Scientist: The target is the anti-sigma B factor antagonist from Sphaerotilaceae.

Target sequence: MTHALHALSGDLDIQQAMAQREALLAIVASHAASTPEADLALDLSAVTTCDSSGVQLLLATRNTLKLGGAQLRIVQASAVVRDVLQTFGLQSLLATPASTPASTPAPSA

Starting minibinder: SKEKKKKFKKLVDEAFKEIKKILKGVKIDEVIEKVDPENFYIRIKIKFSKGKKEKTVDFVFPLYSKNHIEEFIELLKALLKLLN

Co-folded model of the target and the binder:
Amino acid sequence: MTHALHALSGDLDIQQAMAQREALLAIVASHAASTPEADLALDLSAVTTCDSSGVQLLLATRNTLKLGGAQLRIVQASAVVRDVLQTFGLQSLLATPASTPASTPAPSA
Amino acid sequence: SKEKKKKFKKLVDEAFKEIKKILKGVKIDEVIEKVDPENFYIRIKIKFSKGKKEKTVDFVFPLYSKNHIEEFIELLKALLKLLN
């Protein structure tokens, strides 16, 4: 975690979708310029609203990172983000859930 | 603009064709749709029943390009996988 933590705030929803897409594209470009092979850590705890268009943006970001050989890691999320991800069965986008009893250890080399 | 609205109408037609293909053969109780040509998005509510339970999922997504259709289709497929 060498200053590579990125964050979004406010409305991750249809009303702000274009602005948030631009913000995510800038985050990905900055990541690619500095640490392209590292996972992108994204903090969504300051997101106040979220709908399916917001989830689409997160999937698009993940897909772009995967093309560059990196993974998206949502390291924190507000309740509204967690609720929408659960609705679509996409809780796996969140960093390792603490409630899973048969946890797999972090990949060790 | 008039050109933007014309493009939006074509994208709406394409999106609904893809939605119908994906939902064909899936048991859906109701699909309610709202098209917003002033803000270039659509809203789709899909109502399912599974045994004695009902579930409604609300989709909203922008339609400025074919990329938006592809992103929506990915999300719709993820939902169908969950409901399978």

Colleague: The structures and binding effects here are model predictions, so experiments might show something different.

Scientist: What does F61S, on the binder's third strand, do?

Colleague: It is predicted to boost binding, and becomes the template. The phenylalanine only grazes target I14, S53 and Q56, whereas serine hydrogen-bonds to Q56. Binder H68 and E71 also gain hydrogen bonds to that glutamine, suggesting that a small polar residue lets it settle against the binder.

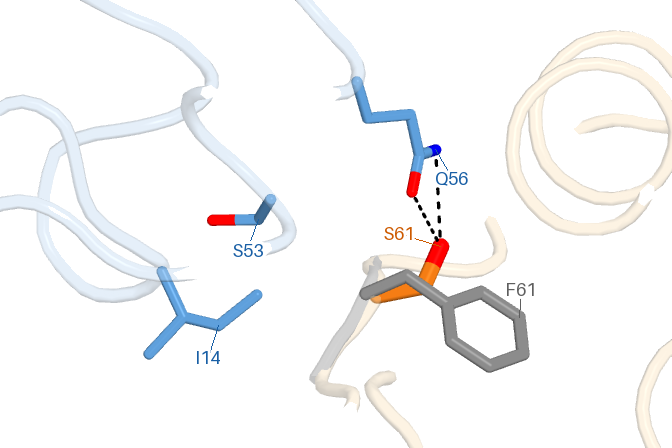
F61S beside target I14, S53 and Q56, with the old side chain gray, the new one orange and target residues blue. Here and below, any dashes link polar atoms that lie close in one sampled model; only those that persist from model to model count as bonds in the text.

Scientist: And D29L, on the first strand?

Colleague: Computed binding goes down, so D29 stays. Neither side chain makes lasting contact with the target. Binder H68 gains packing against target R21 and binder E71 loses its hydrogen bond to target Q56, but no direct contact explains the drop.

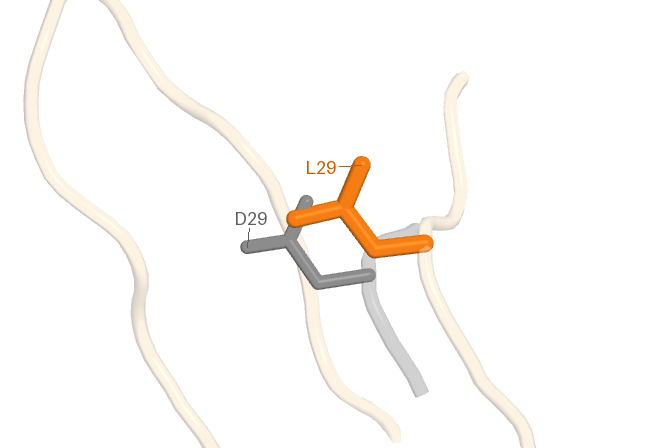
D29L, with no target residue near enough to draw.

Scientist: How about P62N on the third strand, with E71K on the second helix?

Colleague: The pair scores far below the template, with no reliable bound arrangement. In the template, binder P62 rests against target I14, and binder E71 forms a salt bridge with target R21. Lysine might repel that arginine, though either mutation could be responsible.

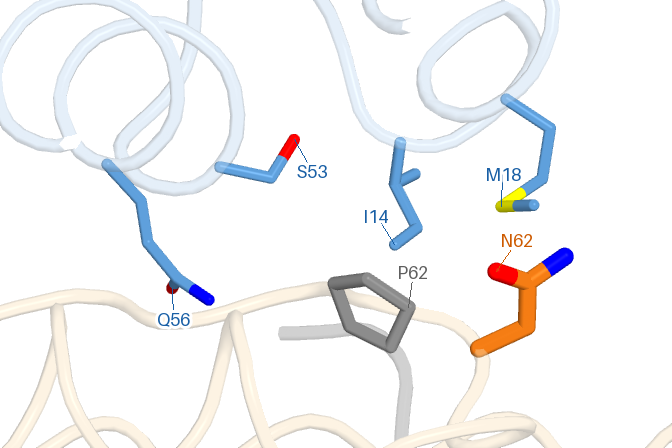
P62N laid onto the earlier design's pose, with target I14, M18, S53 and Q56.

Scientist: What happens with F72Y and E74V, both on the second helix?

Colleague: Computed binding goes down sharply. Either ring at 72 only brushes target Q56. Valine gives up the glutamate's salt bridge to target R62, its hydrogen bond to N63 and most of its contact with L59. Binder E71 also loses its hold on target R21 and A60, so the pair may unsettle the helix's fit.

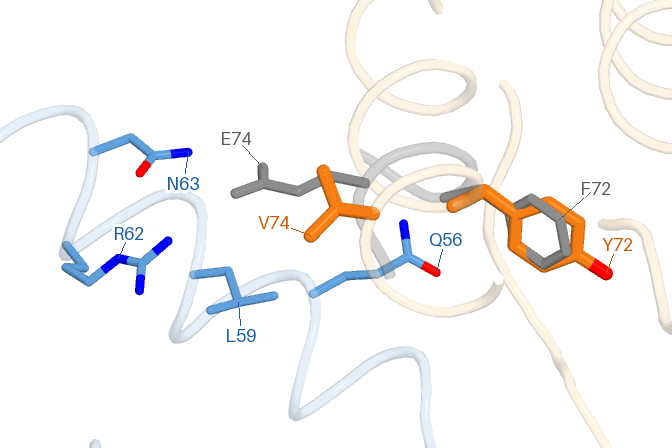
E74V and F72Y with target Q56, L59, R62 and N63.

Scientist: And A78V with L79F, farther along that helix?

Colleague: This step scores above the template, and both mutations are kept. Alanine scarcely reaches target L90, while valine sits against it. Phenylalanine preserves the leucine's contact with target F88. Larger nonpolar side chains probably fill this hydrophobic patch better, although neither can be credited alone.

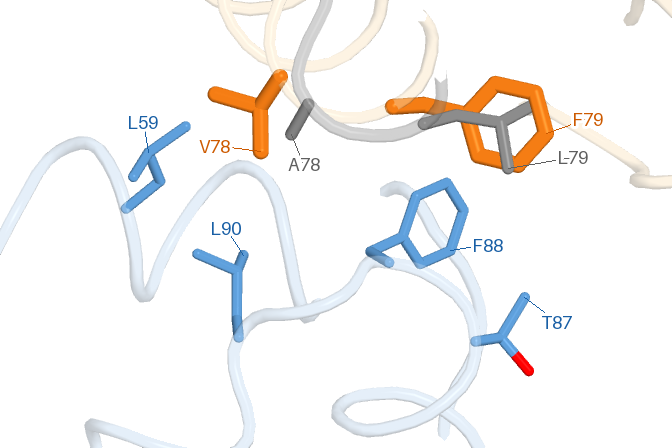
A78V and L79F with target L59, T87, F88 and L90.

Scientist: What comes of F59L and S61Y, on the third strand?

Colleague: They are predicted to diminish binding greatly, and the binder cannot be placed with confidence. The mutations remove the ring that meets target F88 and the serine that bonds to target Q56. Tyrosine may crowd a site better suited to something small.

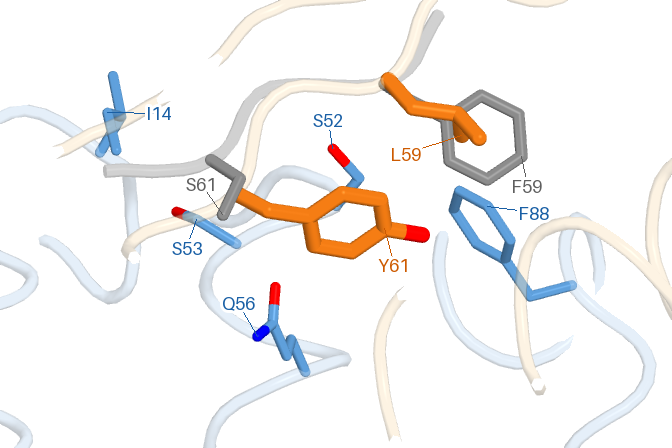
S61Y and F59L with target I14, S52, S53, Q56 and F88.

Scientist: Suppose the mutations are F59Y and F79Y?

Colleague: That variant scores far below the template, and its position on the target is uncertain. Both phenylalanines lie against target F88 in the template. Adding hydroxyls to such a nonpolar cluster could be costly if they find no hydrogen-bond partners.

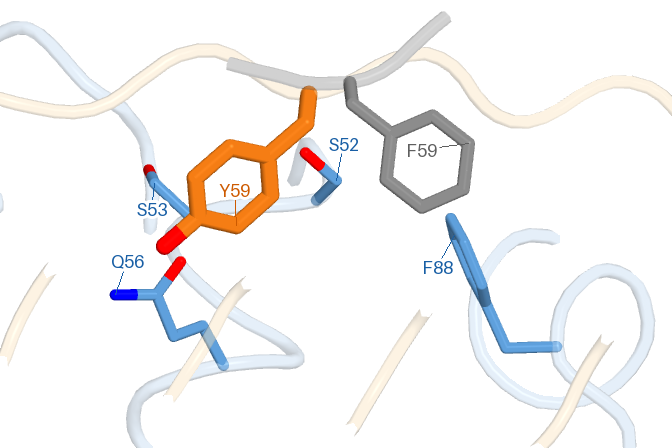
F59Y laid onto the earlier design's pose, with target S52, S53, Q56 and F88.

Scientist: What about the strand neighbours V60A and S61F?

Colleague: Computed binding goes down steeply. Alanine retains the backbone hydrogen bonds to target S52 and S53 and still meets I14, but loses the valine's packing against D51. Restoring phenylalanine removes the serine's bond to target Q56. That fits the first step, though the shorter side chain at 60 may add to the cost.

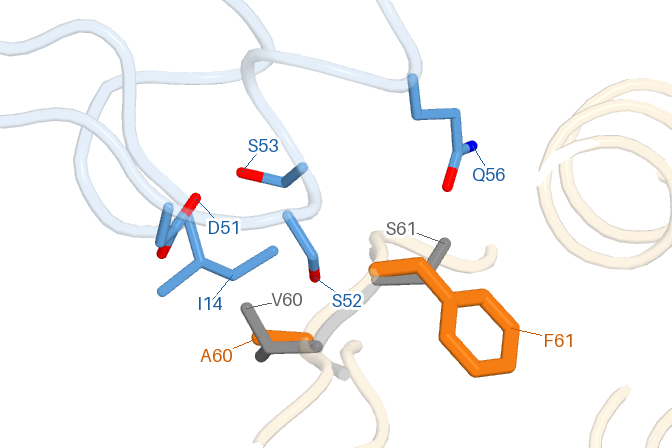
V60A and S61F with target I14, D51, S52, S53 and Q56.

Scientist: And F59W, together with Y64F in the loop after that strand?

Colleague: These are predicted to diminish binding severely, leaving no dependable picture of the complex. In the template, binder F59 contacts target F88 and binder Y64 contacts target M18. Tryptophan may be too bulky, or the tyrosine's hydroxyl may matter; this step cannot separate the two.

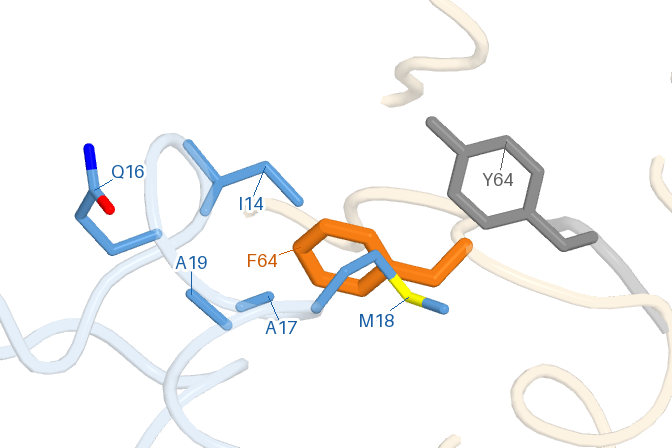
Y64F laid onto the earlier design's pose, with target I14, Q16, A17, M18 and A19.

Scientist: How does E71W fare alone?

Colleague: It scores about level with the template, so E71 stays. Glutamate provides a salt bridge to target R21 and a hydrogen bond to Q56. Tryptophan loses both but lies against target R21, Q56, L57 and A60. Broad packing apparently compensates, so a negative charge is not essential here.

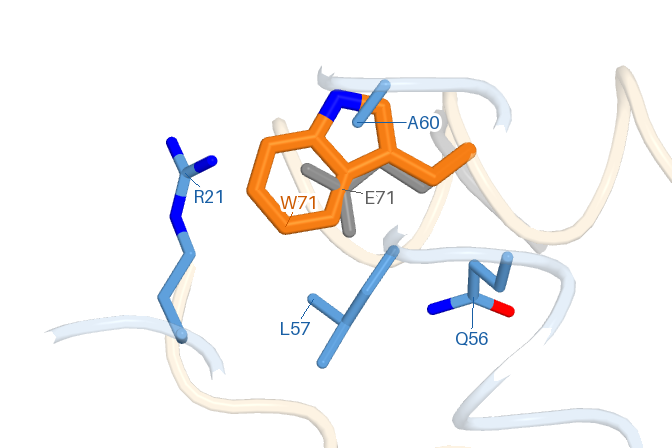
E71W with target R21, Q56, L57 and A60.

Scientist: And F72K by itself?

Colleague: Computed binding goes far down, and no trustworthy placement emerges. The phenylalanine hardly reaches target Q56, so its interface contacts do not explain this. It may support the binder's own core, where a charge would be poorly tolerated.

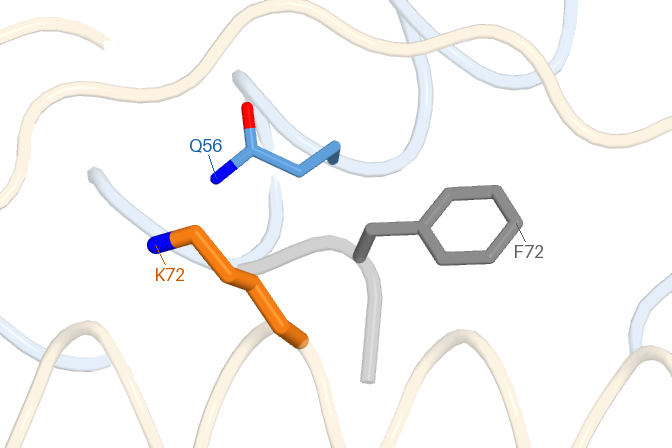
F72K with target Q56.

Scientist: What do F59I and V60I do on the strand?

Colleague: They score far below the template, although the contacts look much alike. Binder I59 still meets target F88, and binder I60 keeps the valine's packing and backbone bonds. Binder V78 even gains contact with target F88. Side-chain shape may matter, but the cause is unclear.

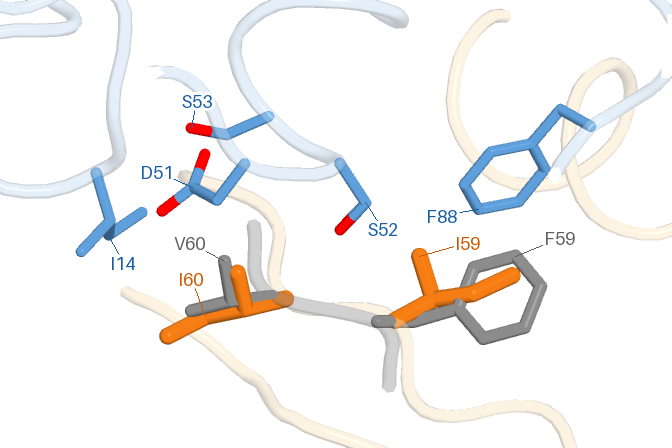
V60I and F59I with target I14, D51, S52, S53 and F88.

Scientist: How about N67S and E71S on the second helix?

Colleague: The pair is predicted to diminish binding substantially. Position 67 has no persistent target contact either way. Serine at 71 keeps the hydrogen bond to target Q56 but loses the R21 salt bridge and the packing against Q56 and A60. Unlike tryptophan, it seems to offer nothing in exchange.

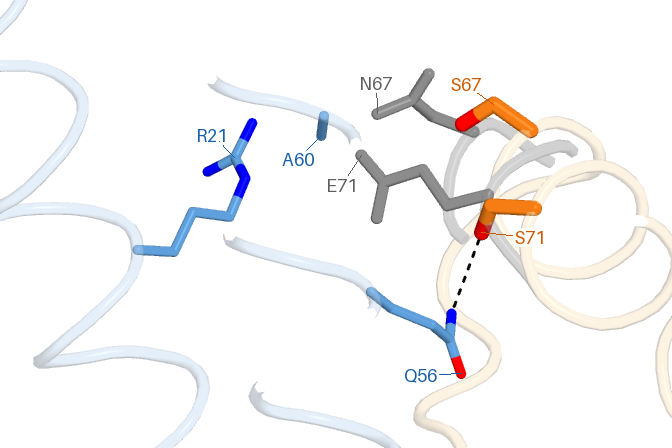
E71S and N67S with target R21, Q56 and A60.

Scientist: And D58Q on the third strand, combined with E71K?

Colleague: Computed binding goes down heavily. Position 58 remains at the fringe of target S52 and F88. Lysine loses the glutamate's interactions and only skims target Q56 and N63. Binder Y64, E74 and L75 also lose contacts with target M18, R62 and S52, respectively. Repulsion from target R21 would fit both lysine variants, though neither isolates it.

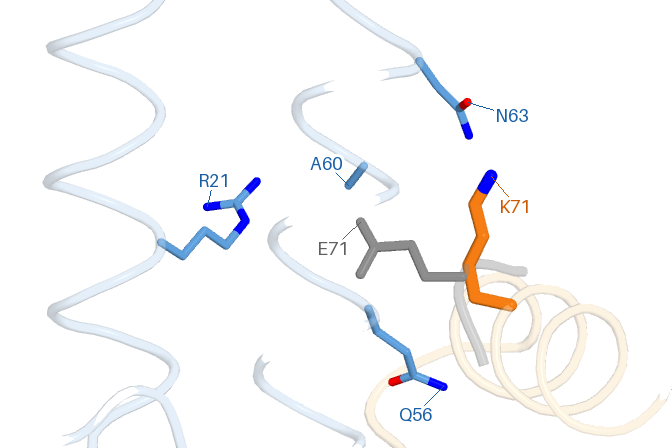
E71K with target R21, Q56, A60 and N63.

Scientist: What about N67I and H68W, at the start of the second helix?

Colleague: Computed binding goes up, and both join the template. Isoleucine leans on target R21, where asparagine has no steady partner. Histidine packs only against target M18, while tryptophan spans A17, M18, R21 and L57 and makes a backbone hydrogen bond with Q56. Binder P62 also reaches target A17. Together, the added contacts seem to outweigh the loss of binder E74's salt bridge to target R62.

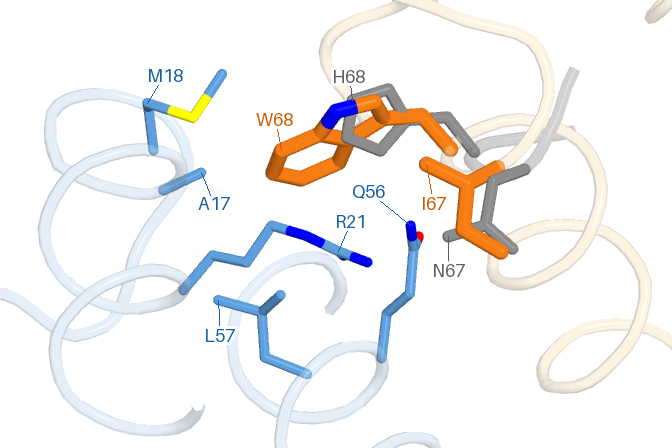
H68W and N67I with target A17, M18, R21, Q56 and L57.

Scientist: And F59Y with F72H?

Colleague: That scores far below the new template. Tyrosine loses the packing against target F88 and merely grazes S52, while binder V57 loses contact with target T87. Histidine, like the phenylalanine it replaces, scarcely meets target Q56. Added polarity may disturb the interface, the binder's core, or both.

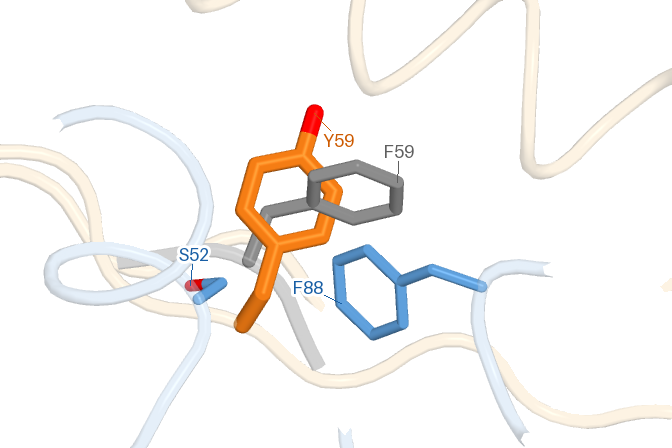
F59Y with target S52 and F88.

Scientist: Which design comes out best overall?

Colleague: The one carrying F61S, N67I, H68W, A78V and L79F. It scores far above the start, and its interface is confidently predicted.

Final sequence: SKEKKKKFKKLVDEAFKEIKKILKGVKIDEVIEKVDPENFYIRIKIKFSKGKKEKTVDFVSPLYSKIWIEEFIELLKVFLKLLN

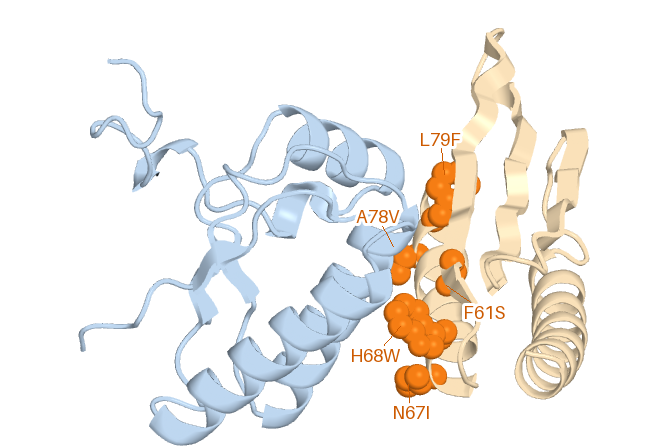
The whole final complex, with the target pale blue, the binder pale orange and side chains that differ from the start as orange spheres.

Scientist: So what does this target want from a binder?

Colleague: The predictions favor two well-packed patches around a polar centre. On one side, binder F59, L75, V78, F79 and L82 cover the nonpolar surface around target F88 and L90. On the other, binder P62, Y64, I67 and W68 bring nonpolar and aromatic surfaces to target I14, A17, M18 and R21. Between them, binder V60 makes a backbone hydrogen bond to target S52, and the small, polar binder S61 bonds to target Q56. Binder position 71 suits either glutamate, pairing with target R21, or tryptophan, packing against it.

The predictions argue against lysine at binder position 72 and leucine at 29, despite little or no target contact. They also disfavor rings at 61, lysine or serine at 71, and every tried replacement of binder F59 or V60, though most of that evidence comes from paired mutations.